# Varying a minibinder against a DUF4168 protein

The surface covered by this binder was largely helical, with greasy methionine, phenylalanine and isoleucine side chains set among glutamines and glutamates. It belonged to a DUF4168 domain-containing protein from Gracilimonas, and the binder was an 84-residue design with two helices.

Target sequence: MRYTFIVFLGLIFSTATVFAQQQQMPPQPEPLSPEEVTDEHLEKVSNVAKAGESIQKEAQEKMESIVDEVGMEFSRFQEIMMAQQNPQIAGQMELTSEEQKYLQEIQPKLMEVTQEINQKYMVKIEEEGLTVQRFQQITQAIQAHQVVAERFEKINNPDSEEDNENE

Starting binder: EEEEEEEEIIEELEFLLRIFRDLYFVFAVIAKRKARKKKKKKKKHPGHDEDEEDEEEIKALDSFGYILLILQFIVQFFLSKLRQ

In silico complex, binder last:
């Protein structure tokens, strides 16, 4: 019930208190420095990513089912979503009135999938012993520091495990 | 009270967006590493049809990133509706 109410934004007033119990995160935690990031941190993030492959397949299957129910091809749905991220393409994208109605109809169900998928990722993060804030600090360190990104890449590439000790 | 509840919903949606964005970057790093490794392998063994297979594997890894982008767009769309 709690997760369903977020998908139905017209009913948001009845469920806002449930989300208030979560600790308010800063918009972007400061990345850890390269010295603060351990190999254990990176292994934990890698494990979350590996679990994410099945989570992403589930997300795709659920979104495919929702889009199919209204009669839209999933490839067309993907095209529309990707075009919204590129202003040059979005400005040339023409949606039929029928497509606009389908998109409005599926919005609450798509938000429900979005929230469900996020909860699955949060469970995996917690199973690895990370707080969500620490997970974000590590992933931001991967983005901010090439040396951390290279370390993370080696953990995800078993062919180079023998060489990561030399660096 | 209504405005306070809406702000809390917006904050929760922004949190979801940050999580999906972080996950997208994690997958992008993994995909970038595999793409570089294939290009290095291609230089050692100048390929024929093998080059097409490598590109398809890279595209398959990017497809998981596209799902995360779609999830981010869905959240951003709801955020824009709340902030109008």
């Amino acid at each position: 019930m709690r997760y369903t109410f977020i998908v139905f934004l017209g009913l948001i007033f009845s469920t806002a208190t449930v989300f208030a119990q979560q600790q308010q995160m800063p918009p972007q935690p400061e990345p850890l420095s390269p010295e603060e990031v351990t190999d254990e941190h990176l292994e934990k993030v890698s494990n979350v990513a590996k679990a994410g492959e099945s989570i992403q397949k589930e997300a795709q299957e659920k979104m495919e089912s929702i889009v199919d129910e209204v009669g839209m091809e999933f490839s067309r749905f993907q095209e529309i979503m990707m075009a919204q991220q590129n202003p040059q393409i979005a400005g040339q994208m023409e949606l039929t009135s029928e497509e606009q109605k389908y998109l409005q109809e599926i919005q609450p169900k798509l938000m429900e999938v979005t929230q469900e998928i996020n909860q699955k990722y949060m469970v995996k993060i917690e199973e690895e012993g990370l707080t969500v804030q620490r997970f974000q600090q590590i992933t931001q360190a991967i983005q901010a520091h090439q040396v951390v990104a290279e370390r993370f890449e080696k953990i995800n590439n078993p062919d180079s495990e023998e060489d990561n000790e030399n660096e | 009270e209504e405005e306070e509840e809406e702000e809390e919903i917006i904050e929760e949606l922004e949190f979801l967006l940050r999580i999906f964005r972080d996950l997208y970057f994690v997958f992008a790093v993994i995909a970038k590493r595999k793409a570089r490794k294939k290009k290095k392998k291609k230089k050692k063994h100048p390929g024929h049809d093998e080059d097409e297979e490598d590109e398809e594997e890279i595209k398959a890894l990017d497809s998981f990133g596209y799902i995360l982008l779609i999830l981010q767009f869905i959240v951003q769309f709801f955020l824009s509706k709340l902030r109008q």

All structures and effects here came from computational predictions assessed at the interface, not from measurements. Each candidate was built on the current lead and compared with it. Changes always refer to the binder, whose positions up to 44 below lay in the first helix and those from 63 onward in the second.

## p.Val26Leu + p.Phe77Trp

In the starting binder, Val26 nestled against target Val45, Thr139 and Phe152, while Phe77 met target Gln107. Predicted affinity increased, and this candidate became the current lead.

Both new residues kept their partners, with Leu26 adding target Phe135 and Trp77 adding target Leu103. Larger side chains probably buried more nonpolar surface, though their contributions could not be separated.

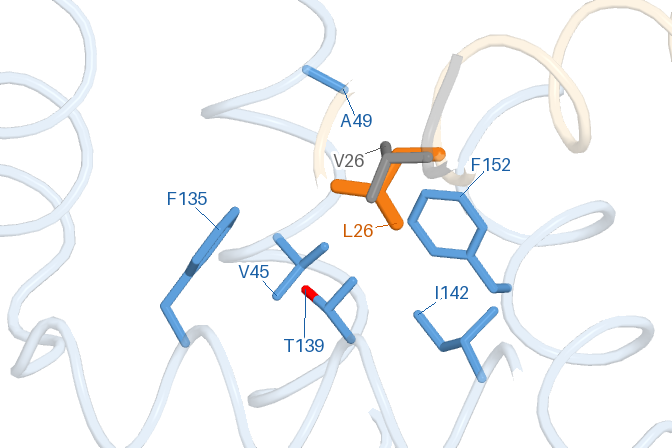
The p.Val26Leu change near target Val45, Phe135, Thr139 and Phe152, with the old side chain gray, the new one orange and target residues blue. Here and below, any dashes link polar atoms that lie close in one sampled model; some don't hold up in repeat predictions, and the text doesn't count them.

## p.Lys34Val + p.Arg36Lys + p.Ile70Ala

Lys34 lay against target Asn157, Arg36 formed a salt bridge with target Glu153, and Ile70 contacted target Met63, Phe77 and Met81. The candidate scored far below the current lead and was dropped.

No reliable binding arrangement emerged. Alanine may have left a hollow in the hydrophobic patch, but the other changes could share the blame.

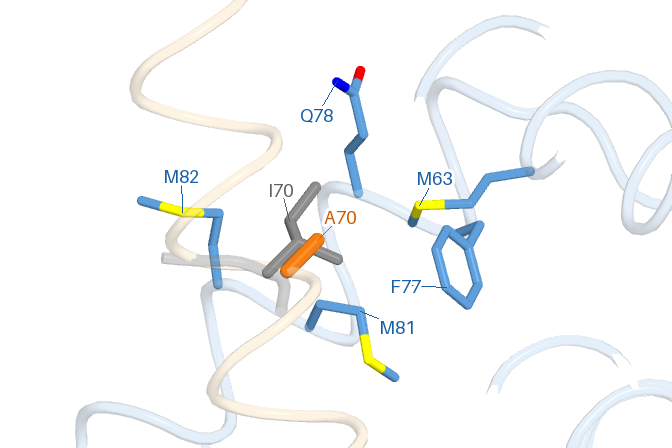
The p.Ile70Ala change beside target Met63, Phe77 and Met81.

## p.Leu16Gln + p.Phe25Asp

Both original side chains were hydrophobic but faced target amides: Leu16 at Asn118 and Phe25 at Gln143. Predicted binding was stronger, so both changes were kept.

The binder shifted. Gln16 reached target Gln115 and made a backbone-mediated hydrogen bond with Asn118, while Asp25 stayed against target Gln143. Polar groups plausibly suited these neighbors, although new packing elsewhere, including binder Phe20 against target Ile117, may also have helped.

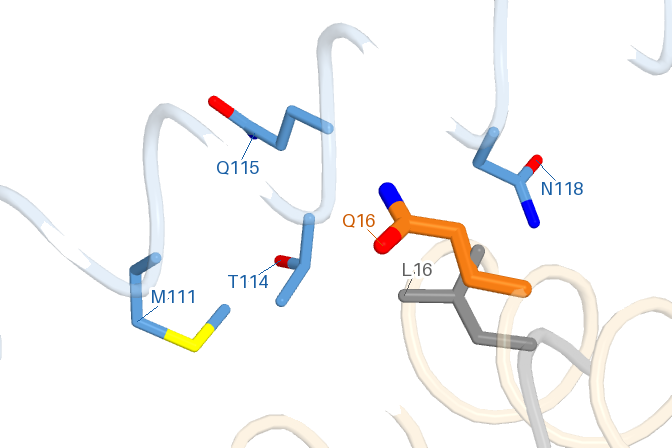
The p.Leu16Gln change with target Gln115 and Asn118.

## p.Val29Gln + p.Lys34Tyr

Val29 rested on target Ile142, and Lys34 only grazed target Asn157. This pair was computed to be unfavorable and was discarded.

Gln29 merely brushed target Ala149, Phe152 and Glu153, and Tyr34 found no consistent partner. The binder moved, losing contacts with target Met25 and Pro26. Giving up the nonpolar match with Ile142 was one likely cost.

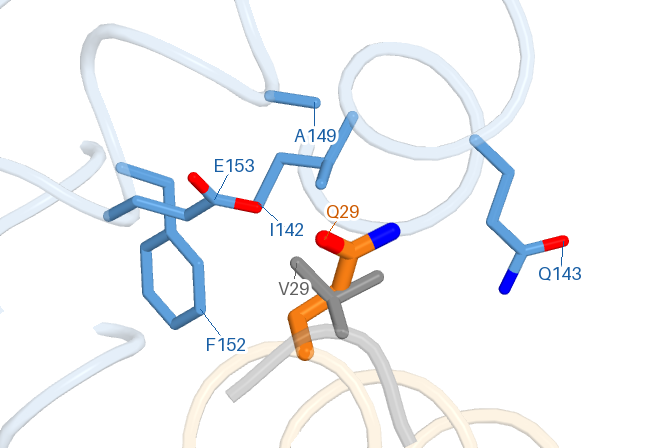
The p.Val29Gln change among target Ile142, Ala149, Phe152 and Glu153.

## p.Asp22Ser + p.Ser63Lys + p.Ile67Phe

Asp22 touched target Gln136 and hydrogen-bonded to Gln140. Ser63 skimmed target Gln60, while Ile67 leaned on target Gln60 and Met63. The changes were predicted to strengthen binding, and all were carried forward.

Phe67 extended its coverage to target Gln56 and Ala59, whereas Ser22 made only faint contact and Lys63 nothing lasting. The broad ring may have helped, as may a repositioning that let binder Gln16 hydrogen-bond to target Thr114.

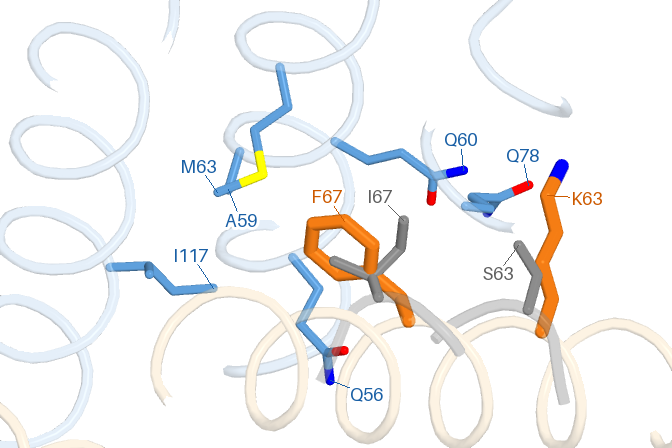
The p.Ile67Phe and p.Ser63Lys changes near target Gln56, Ala59, Gln60 and Met63.

## p.Phe20Asn + p.Ile70Val + p.Leu71Ile

Phe20 covered target Thr114, Ile117 and Asn118. Ile70 now met target Gln78 and Met82, and Leu71 lay between target Met63 and Ile117. Predicted affinity decreased sharply, leaving the current lead in place.

Asn20 lost steady contact, Val70 moved to target Phe77 and Met81, and Ile71 traded target Met63 for Thr114. Removing the aromatic ring was a plausible cause, though position 70 had also been shortened again.

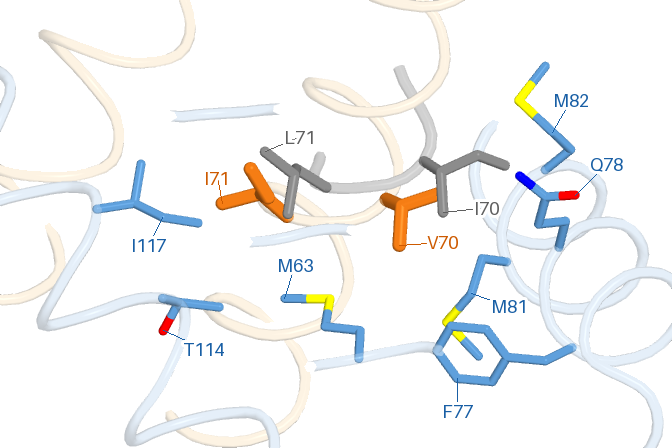
The p.Leu71Ile and p.Ile70Val changes around target Met63, Phe77, Met81 and Ile117.

## p.Phe27Lys + p.Phe64Tyr + p.Val75Glu

Phe27 sat on target Ala49, Phe64 on target Glu53 and Gln56, and Val75 on target Thr114. Predicted binding was much weaker, and the candidate was set aside.

The complex could not be modelled with confidence. Putting charges at two nonpolar contact positions may have been costly, because burial strips charged groups of water.

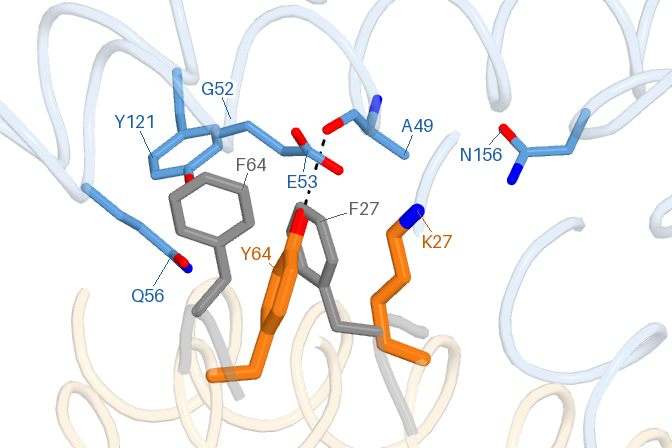
The p.Phe27Lys and p.Phe64Tyr changes near target Ala49, Glu53 and Gln56.

## p.Leu23Met + p.Phe67Pro

Leu23 contacted target Tyr121 and Phe135, while Phe67 spanned target Gln56, Ala59, Gln60 and Met63. The candidate scored about level with the current lead, which stayed.

Met23 added target Val48, and Pro67 retained only the glutamines. Proline usually strains a helix, so gains along the repositioned first helix may have compensated. Either way, the ring at position 67 appeared replaceable.

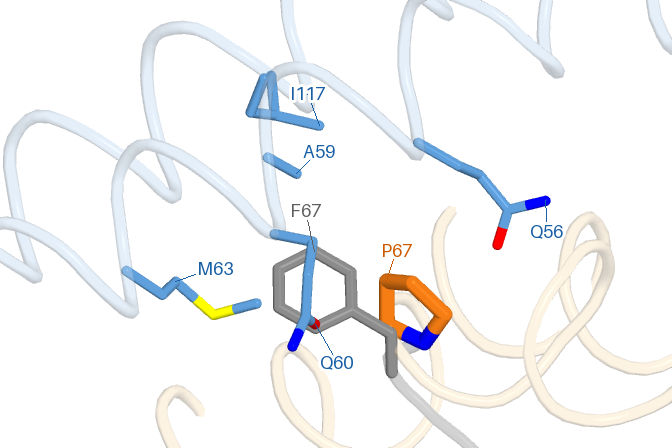
The p.Phe67Pro change beside target Gln56, Ala59, Gln60 and Met63.

## p.Lys44Arg + p.Tyr66Arg

Lys44 lightly touched target Glu165, and Tyr66 lay against target Met82. Predicted affinity hardly moved, and neither change was adopted.

Arg44 grazed target Asn166 instead. Arg66 kept target Met82, perhaps because arginine's hydrocarbon stem could stand in for the ring.

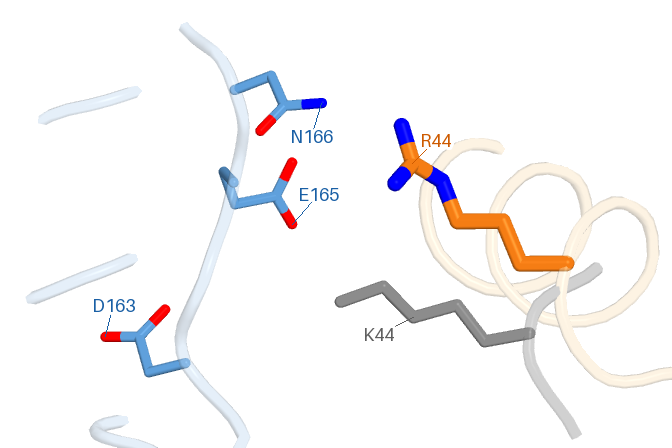
The p.Lys44Arg change near target Glu165 and Asn166.

## p.Ser22His + p.Lys41Leu + p.Trp77Phe

Ser22 skirted target Phe135, Gln136 and Thr139, and Lys41 paired with target Asp163. Trp77 touched target Met81, Gln84, Leu103 and Gln107. The combination was computed to be roughly neutral and was not kept.

His22 hydrogen-bonded to target Gln136 and Thr139. That may have offset Leu41 losing the salt bridge and binder Phe77 falling short of target Leu103 and Gln107.

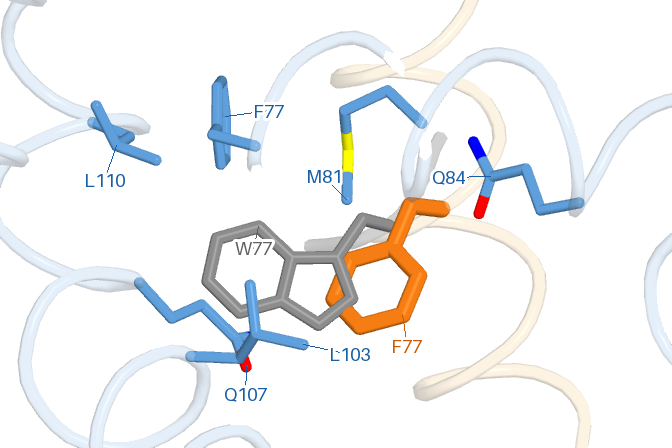
The p.Trp77Phe change with target Met81, Gln84, Leu103 and Gln107.

## p.Asp25Ala + p.Leu71His + p.Lys81Tyr

Asp25 adjoined target Gln143, Leu71 contacted target Met63 and Ile117, and Lys81 just reached target Gln107. Predicted binding was similar, so the current lead remained.

Ala25 kept only slight contact, and Tyr81 found target Leu9. His71 preserved leucine's partners and hydrogen-bonded to target Thr114, but binder Gln16 lost its own bond to that residue, suggesting an even trade.

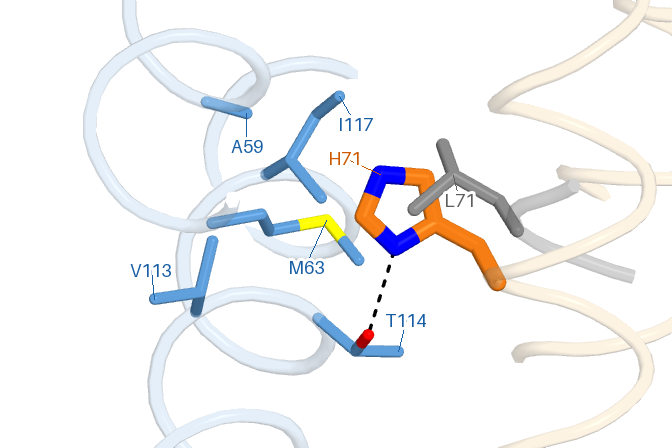
The p.Leu71His change among target Met63, Thr114 and Ile117.

## p.Ile30Met + p.Lys37Arg + p.Phe73Asp

Ile30 touched target Phe152, Lys37 hydrogen-bonded to target Ser160, and Phe73 rested on target Met81, Met82 and Gln85. This candidate scored above the current lead and replaced it.

Met30 reached target Ala49 as well. Arg37 kept a bond to target Ser160 and added a salt bridge with Glu153. Asp73 gave up target Met82 but gained a backbone-mediated hydrogen bond with Gln85. Longer reach and charge pairing probably both contributed.

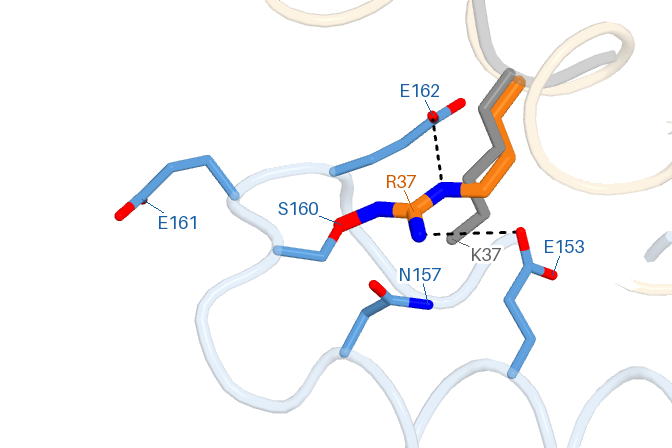
The p.Lys37Arg change with target Glu153 and Ser160.

## p.Glu5Arg + p.Lys40Arg

Neither Glu5 nor Lys40 had a stable partner on the target. Predicted affinity was essentially unchanged, and the pair was left out.

The arginines found no lasting partners either, presumably remaining exposed to water.

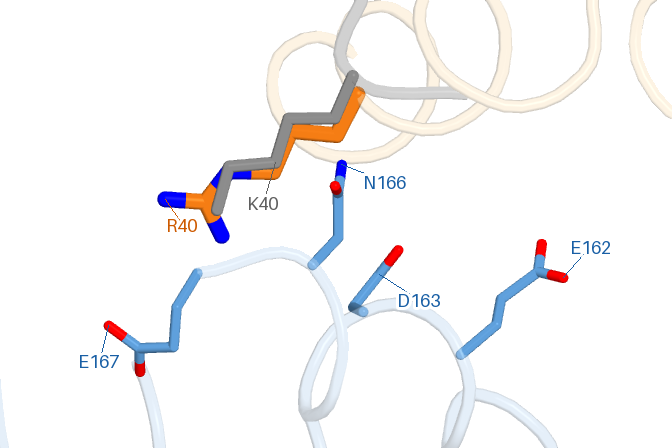
The p.Lys40Arg change with target Glu162, Asp163 and Glu167.

## p.Arg33Leu + p.Lys34Arg

Arg33 lay against target Glu150 and formed a salt bridge with Glu153, while Lys34 brushed target Glu153 and Asn157. Predicted binding was neither clearly stronger nor weaker, and the current lead stood.

Leu33 settled against target Ala149 and Glu153, and Arg34 took over the salt bridge. The charge pairing had apparently just moved one position along.

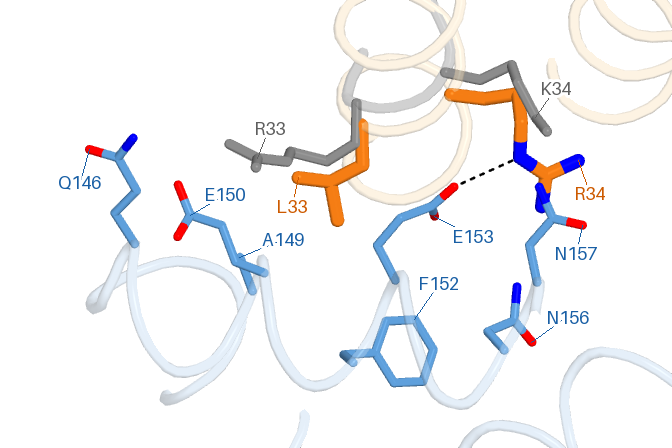
The p.Arg33Leu and p.Lys34Arg changes near target Ala149, Glu150, Glu153 and Asn157.

## p.Ile19Tyr + p.Phe64Trp + p.Ile74Leu

Ile19 met target Val132, Phe64 touched target Glu53 and Gln56, and Ile74 fitted against target Met63, Phe77 and Met81. The changes were predicted to weaken binding greatly and were rejected.

Each replacement gained target neighbors: Asn118 and Ile125 for Tyr19, Lys57 for Trp64, and Thr114 for Leu74. Binder Phe27 lost target Ala49 and Leu71 lost target Met63, but the contacts did not explain so large a drop.

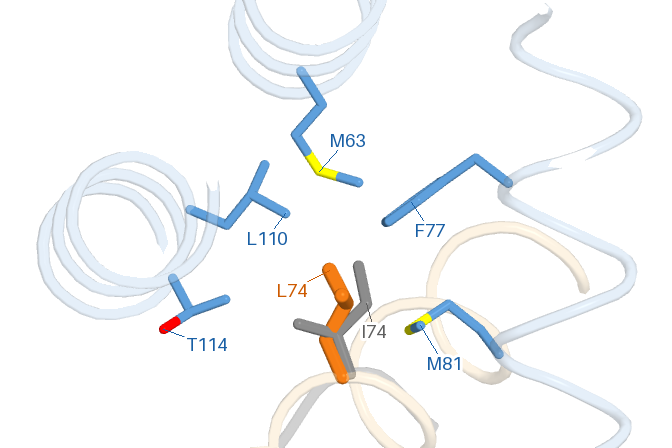
The p.Ile74Leu change among target Met63, Phe77, Met81 and Thr114.

## The final design

The best design was the candidate that introduced p.Ile30Met + p.Lys37Arg + p.Phe73Asp. It also carried p.Leu16Gln + p.Asp22Ser + p.Phe25Asp + p.Val26Leu + p.Ser63Lys + p.Ile67Phe + p.Phe77Trp. It scored far above the starting binder, with a confidently modelled interface.

Final binder: EEEEEEEEIIEELEFQLRIFRSLYDLFAVMAKRKARRKKKKKKKHPGHDEDEEDEEEIKALDKFGYFLLILQDIVQWFLSKLRQ

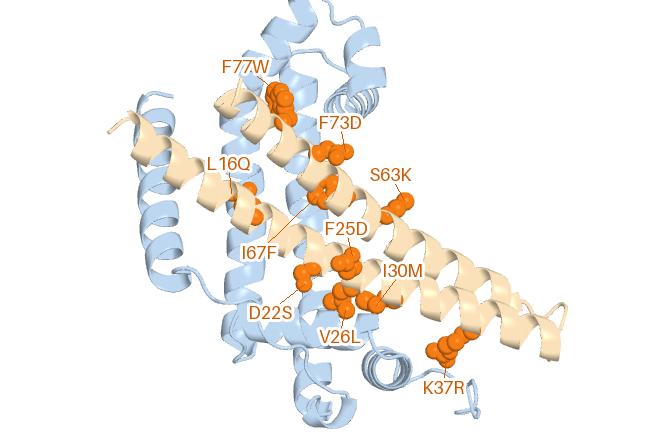
The final complex, with the target pale blue, the binder pale orange and side chains differing from the start as orange spheres.

## What the predictions favored

Along the first helix, the predictions favored hydrophobic side chains at binder positions 19, 20, 23, 26, 27, 29 and 30, covering target Ala49, Ile117, Tyr121, Val132, Phe135, Ile142 and Phe152. Along the second, they favored Phe64, Ile70, Ile74 and Val75, with Phe67 and Leu71 against target Met63 and aromatics at 77 and 78 near target Gln107. Positions 67 and 71 tolerated some alternatives.

The best-scoring design placed polar residues at 16, 25 and 73, beside target Asn118, Gln143 and Gln85, and arginines within reach of target Glu153.

Because changes came in groups, the warnings remained tentative. The predictions argued against shortening binder Ile70, putting polar or charged groups at 20, 27, 29 or 75, and enlarging Ile19 or Phe64.